Student: The target is a Sel1 repeat family protein from unclassified Candidatus Epulonipiscium.

Target sequence: MSLKNLIEHYVKIAEAGDIEAQVNLGVCYSKGDGIEQNFVEAIKWYQKAAEQENAIAQHKVGYHYASGSGVEQNYLTAIKWYKKSAEQGYAAAQNSLGNCYEIGIGVEKNYEKAFTLYKQAAEQGDVNAQYNVGIHYYKGQVVEKNLEEATRWFKISESNPAKAI

Starting minibinder: QREAERELEEAEREFREYFRDFIEAIDAIENDDGEDEEEKEEEIEELIEELVERFAEFRERKARIAAQQAREQ

Folding the sequences together gives this model.
Amino acid sequence: MSLKNLIEHYVKIAEAGDIEAQVNLGVCYSKGDGIEQNFVEAIKWYQKAAEQENAIAQHKVGYHYASGSGVEQNYLTAIKWYKKSAEQGYAAAQNSLGNCYEIGIGVEKNYEKAFTLYKQAAEQGDVNAQYNVGIHYYKGQVVEKNLEEATRWFKISESNPAKAI
Amino acid sequence: QREAERELEEAEREFREYFRDFIEAIDAIENDDGEDEEEKEEEIEELIEELVERFAEFRERKARIAAQQAREQ
């Protein structure tokens, strides 16, 4: 079966409302896998799945608005979608929302909220969040400075680098 | 697009190799019976300071690659 025929099949299924097909099609357009890369199409399909409460798609939509990929950059919209995804417990979204609070992008800077979100994601194995927790212990932000705890989190993060893909 | 993908893979590989070396250095310091705790802490802080710089450089490189991909759309 040609890749073109396979994509056409996915489009029909996704148009019928199948969440997995919508997410998969978003990935195909985002990577240019079997079809020309197109961020506008990618976010279109992710948006449909996100509106059906798919946490992965909600995070992807947030990422597109934060980066301006396929849509005009809008940090407030990105935060809205990150919050929806994070509230469902999606670790990558918890980490992304934590970064927003850490830096003060789209929200008022808040190290305590950032650390809480990073810890939630880190306990689920999110490698970036594990690194970020370690940094908080290194700097003594929100928590008392503790080099032993910082290096412990860095070791945990290093042991799972493949899962950060 | 394909050049961007290769550059991203290279950046990720380089950082992962560095991060592994960082952990090995930490382990070596922690297991050094010949140094007191204050000396170990100073060495560990220096390594973490380097990690912070290398991670920031890694993130900036990834952001530059992503921005280039967006402009090609």

Tutor: Every structure and outcome here is a prediction, and nothing rests on measured binding.

Student: What does the first trial, E49D, do to the binder?

Tutor: It makes it more likely to bind, by the model. Glu49, on the binder's second helix, only grazes the target's Tyr138, whereas Asp49 hydrogen-bonds to it. The shorter side chain probably places the same charge more suitably. The binder's Glu45 also gains packing and a backbone hydrogen bond with that tyrosine, while its Gln73 stops resting against target Gln37. E49D enters the working design.

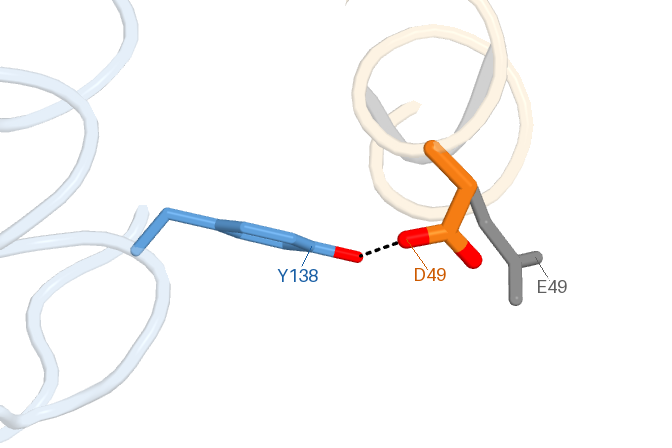
E49D beside target Tyr138, with the old side chain in gray, the new one in orange and the target in blue. The close-ups each come from a single predicted structure, whose polar contacts are dashed; the text counts only contacts that most of the models share.

Student: What about F19E+V52P?

Tutor: That pair underperforms badly in silico. Phe19, on the binder's first helix, lies against the target's Phe154, Ser157 and Glu158, and Val52, on the second, brushes target Tyr131 and Ile135. The variant cannot be placed reliably on the target. A charge beside an aromatic surface could be responsible, as could a helix-breaking proline.

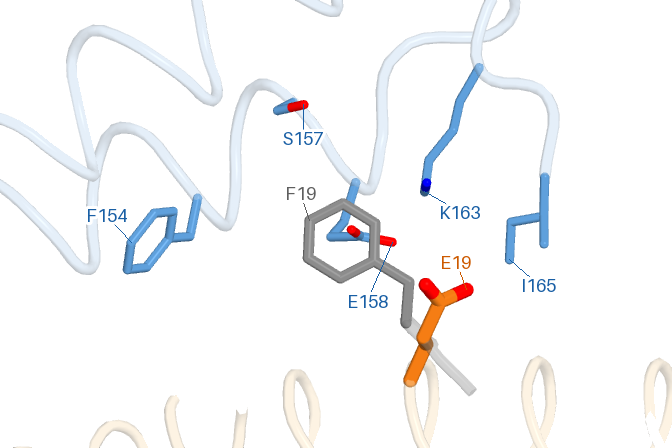
F19E with target Phe154, Ser157 and Glu158.

Student: And E12D+I48L?

Tutor: The binder is far less likely to bind, by the model. Its position 12 makes no lasting contact either way. Leu48 keeps the packing of Ile48 against target Tyr138 and Phe154 and adds Leu147, but the binder shifts. Despite some new contacts elsewhere, its Phe19 and Phe22 both leave target Phe154. Altered branching at 48 may disturb the fit, though aspartate at 12 could also weaken the first helix.

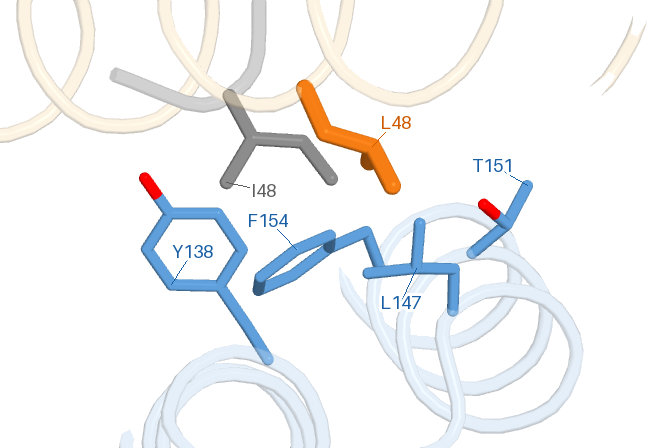
I48L among target Tyr138, Leu147, Thr151 and Phe154.

Student: How does R16Y+R59N fare?

Tutor: It performs about the same in silico, so it is not kept. On the first helix, Tyr16 settles against the target's Lys163, which Arg16 hardly reaches. On the second, Asn59 gives up the faint contact of Arg59 with target Asn132. Either both changes matter little or they offset each other.

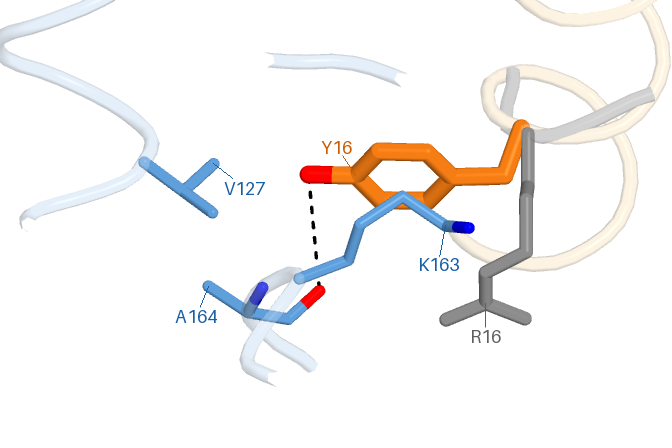
R16Y near target Val127, Lys163 and Ala164.

Student: What happens with F58I+A70Y?

Tutor: It underperforms the working design in silico. Both sit on the second helix. Ile58 reaches the target's Ile165, where Phe58 has no regular partner, and Tyr70 lies against target Gly68 and Ser69, where Ala70 only skims Phe39 and Ser69. These added contacts do not explain the decline.

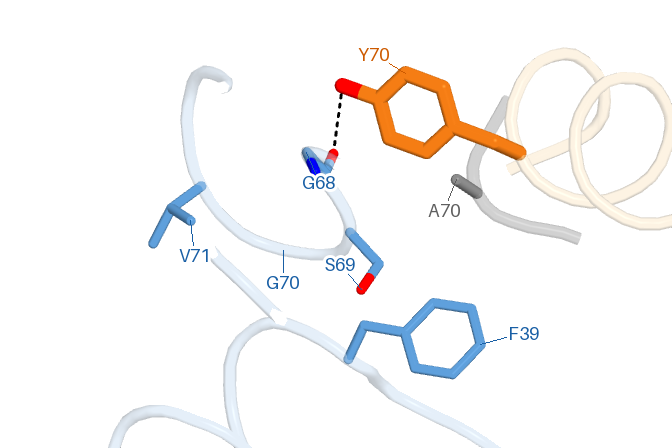
A70Y with target Phe39, Gly68 and Ser69.

Student: And the combination R16Y+F19H?

Tutor: By the model, it is much less likely to bind. The binder's Tyr16 now meets target Ala164. His19 hydrogen-bonds to the backbone of target Phe154 and still touches Glu158, but lacks the packing of phenylalanine against Phe154 and Ser157. The binder's Ile23 also leaves that target ring. Since R16Y is tolerated alongside R59N, suspicion falls on the more polar histidine.

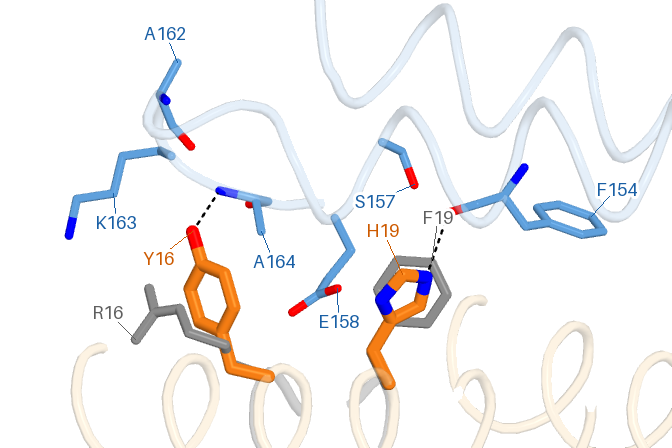
R16Y+F19H with target Phe154, Ser157, Glu158, Lys163 and Ala164.

Student: What does E45K do?

Tutor: It underperforms by a wide margin in silico. Glu45, on the second helix, forms a salt bridge with the target's Lys145. Lys45 retains the backbone hydrogen bond to target Tyr138 and the contact with Leu147, but loses the bridge and the packing against Tyr138. This mutation stands alone, so the loss is its own, plausibly because attraction turns into repulsion.

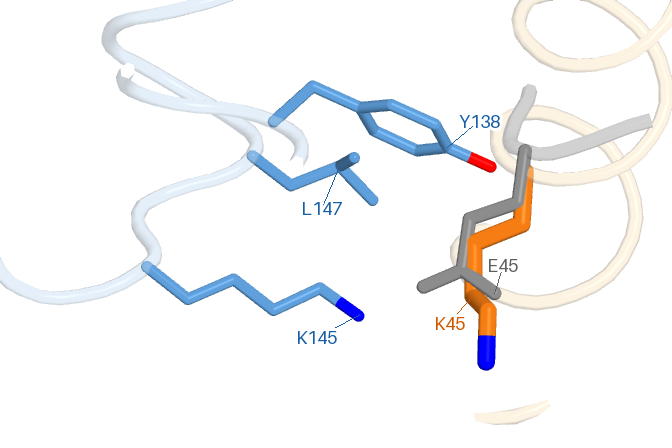
E45K beside target Tyr138, Lys145 and Leu147.

Student: How about I26Y+E45R?

Tutor: That variant is far less likely to bind, by the model, and has no dependable bound arrangement. Arg45 removes the acid facing target Lys145, just as lysine does. Tyrosine may also be too bulky to replace Ile26, which sits on the first helix against target Thr151, but its share cannot be separated.

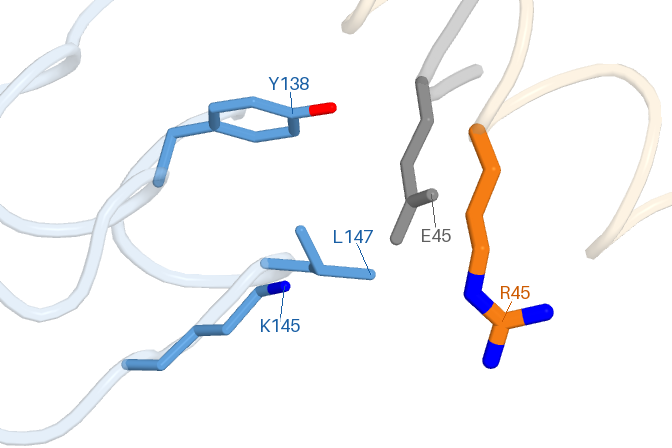
E45R with target Tyr138, Lys145 and Leu147.

Student: What comes of R16Q+I44Q?

Tutor: It underperforms severely in silico. In the working design, Arg16 only grazes target Lys163, while Ile44 on the second helix presses against target Leu147. The variant's placement is too uncertain to read new contacts. Putting a polar amide against leucine is a plausible cost, although neither mutation is tried alone.

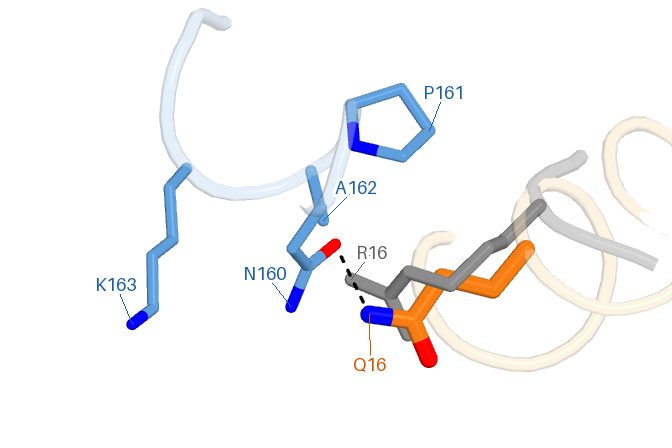
R16Q near target Asn160, Pro161, Ala162 and Lys163.

Student: And I23H+I48H?

Tutor: Binding becomes much less likely, by the model, with no trustworthy docking. The binder's Ile23 contacts target Phe154, Lys155 and Glu158, and its Ile48 contacts target Tyr138 and Phe154. They approach the same phenylalanine from different helices, and flat, polar histidines probably cover it poorly.

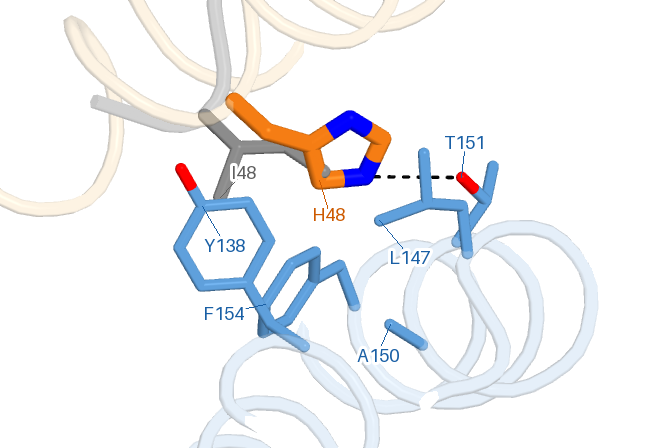
I48H among target Tyr138, Leu147, Thr151 and Phe154.

Student: What is the result of F19L+F58L?

Tutor: In silico it underperforms heavily, and no clear binding mode emerges. The binder's Phe19 loses the ring that spans target Phe154, Ser157 and Glu158, so being hydrophobic may not suffice there. Its Phe58 has no persistent target contact but might support the binder's fold, which would also fit the trial containing F58I.

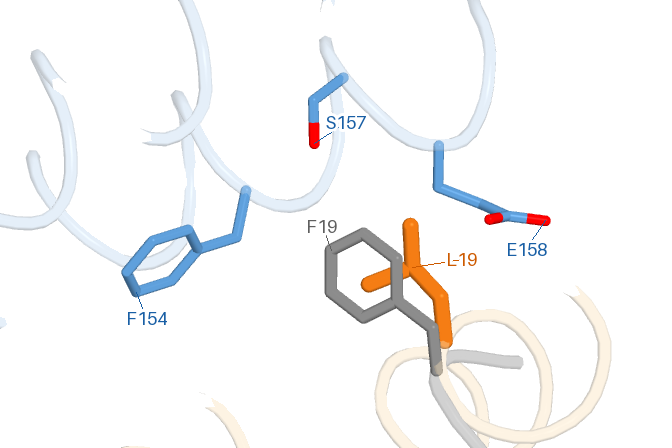
F19L against target Phe154, Ser157 and Glu158.

Student: What about E30A?

Tutor: This mutation alone leaves the binder far less likely to bind, by the model. Glu30, on the first helix, makes a salt bridge with the target's Lys155. Alanine cannot, and the complex is no longer predicted with confidence. That charge pair seems to help hold the helix in position.

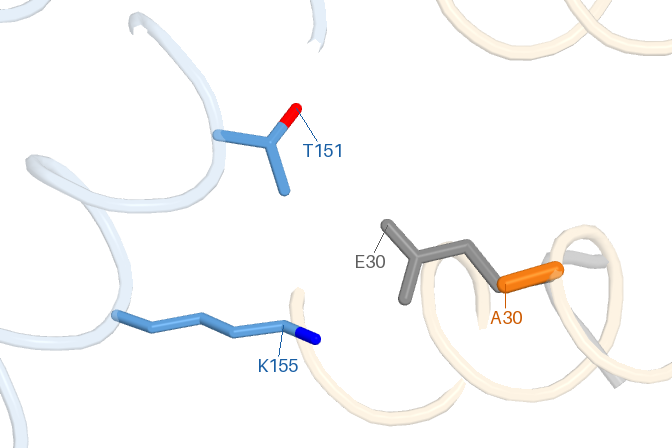
E30A near target Thr151 and Lys155.

Student: How does F22L+E41R compare?

Tutor: It outperforms the working design in silico, and both mutations are carried forward. Arg41, on the second helix, keeps the contact of Glu41 with target Leu147 and adds a salt bridge to Glu148. Leu22 gives up the contact of Phe22 with target Phe154. Elsewhere, the binder's Gln1 gains a hydrogen bond to the target backbone at Gly32, and its Arg16 does so at Ala162 and Lys163. Better charge matching is an appealing explanation, but the credit belongs to the pair.

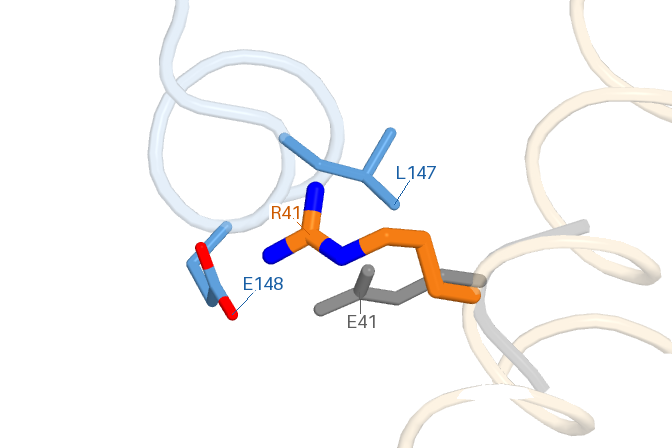
E41R beside target Leu147 and Glu148.

Student: And R59D+Q69I?

Tutor: It is less likely to bind, by the model. Binder position 59 has no stable target contact in either form. Ile69, late in the second helix, rests against target Phe39, which Gln69 only skims, and the binder's Gln73 regains packing with target Gln37. However, the hydrogen bonds to the target backbone at Gly32 and Ala162 disappear, perhaps outweighing those gains.

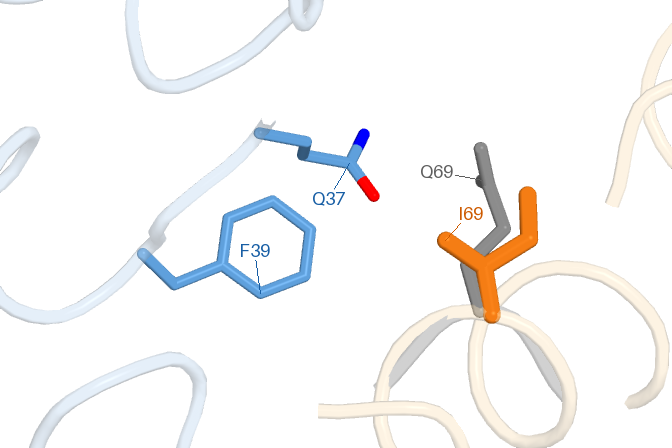
Q69I with target Gln37 and Phe39.

Student: What does E5N+V52I give?

Tutor: A binder that is more likely to bind, by the model, and it becomes the working design. Asn5, on the first helix, drops the glancing contact of Glu5 with target Lys31. Ile52 nestles against target Ile135 and Tyr138, where Val52 hardly reaches the surface. The binder's Arg16 loses its hydrogen bond to target Lys163. The extra carbon at 52 may fill a gap, though its effect is not isolated.

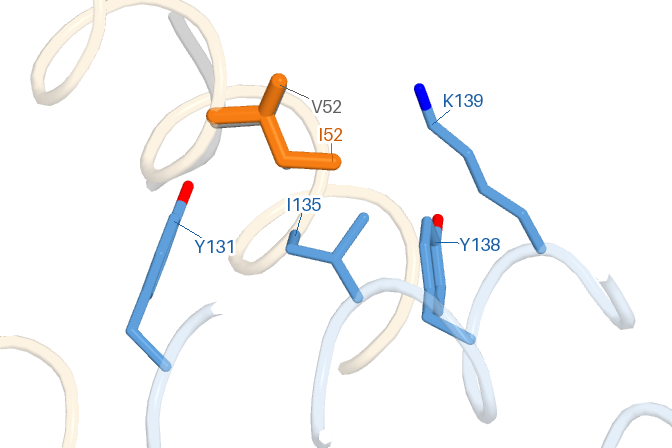
V52I among target Tyr131, Ile135, Tyr138 and Lys139.

Student: What happens with I26L+D49L?

Tutor: It underperforms sharply in silico. The binder's Leu26 touches the target only lightly, as Ile26 now does. Leu49 lies against target Tyr138 but cannot make the hydrogen bond of Asp49, and the backbone hydrogen bond between binder Glu45 and that tyrosine goes too. Together with E49D, this suggests that the tyrosine needs a well-placed polar partner, although I26L may contribute.

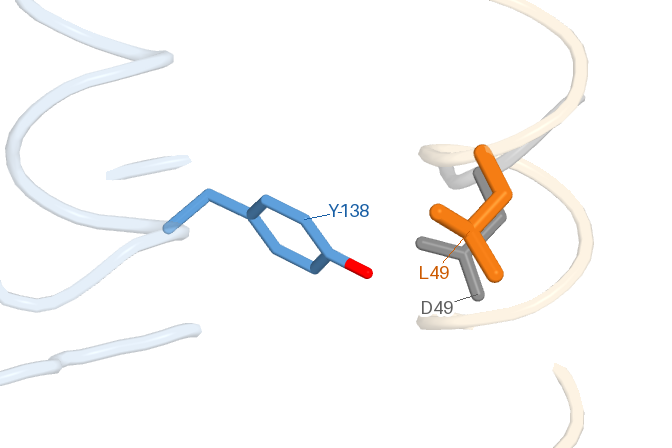
D49L beside target Tyr138.

Student: And A4L+D36S?

Tutor: It is about as likely to bind, by the model, and the working design stays. Neither position 4 on the first helix nor position 36 in the connecting loop engages the target, before or after. The binder's Gln73 loses a hydrogen bond to the backbone of target Gln37, at no evident cost.

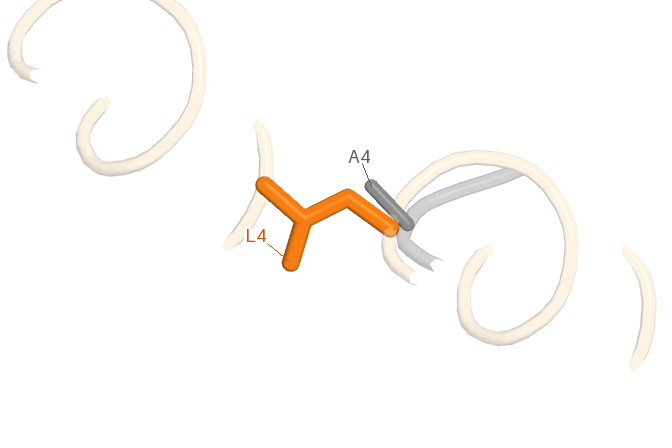
A4L, with no target residue near enough to be drawn.

Student: Which design is best overall?

Tutor: The one carrying E5N+F22L+E41R+E49D+V52I. It far outperforms the starting design in silico, and its interface is predicted with confidence.

Final sequence: QREANRELEEAEREFREYFRDLIEAIDAIENDDGEDEEEKREEIEELIDELIERFAEFRERKARIAAQQAREQ

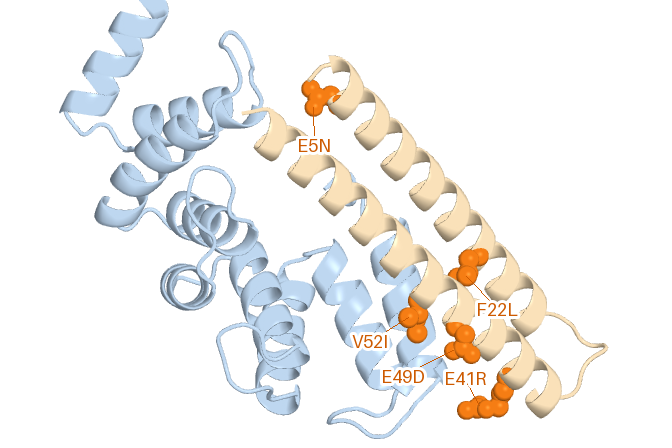
The whole final complex, with the target in pale blue, the binder in pale orange and side chains that differ from the start as orange spheres.

Student: So what does this target want from a binder?

Tutor: The predictions favor a hydrophobic center built around the target's Phe154, covered by the binder's Phe19, Ile23, Ile48 and Leu51. Beside it, binder Ile52 meets target Ile135 and Tyr138, binder Phe55 meets target Tyr131, and binder Ile44 meets target Leu147. Shape appears to matter, with phenylalanine preferred at 19 and isoleucine at 48, though that evidence comes from paired mutations.

Around that center they favor acids, and here single mutations give the clearest evidence: binder Glu30 for target Lys155, Glu45 for target Lys145, and the short Asp49 for target Tyr138. Arginine is accepted at binder position 41, although its salt bridge is absent from the final interface. The binder's ends also reach the target around Lys31 and Phe39, but neither trial that adds packing at binder position 69 or 70 brings a predicted gain.

The predictions argue against reversing the charge at 45, removing the acid at 30 and, less directly, putting polar residues or proline into the hydrophobic face. They favor keeping the cover over the target's Phe154 intact and giving its nearby lysines and Tyr138 their polar partners.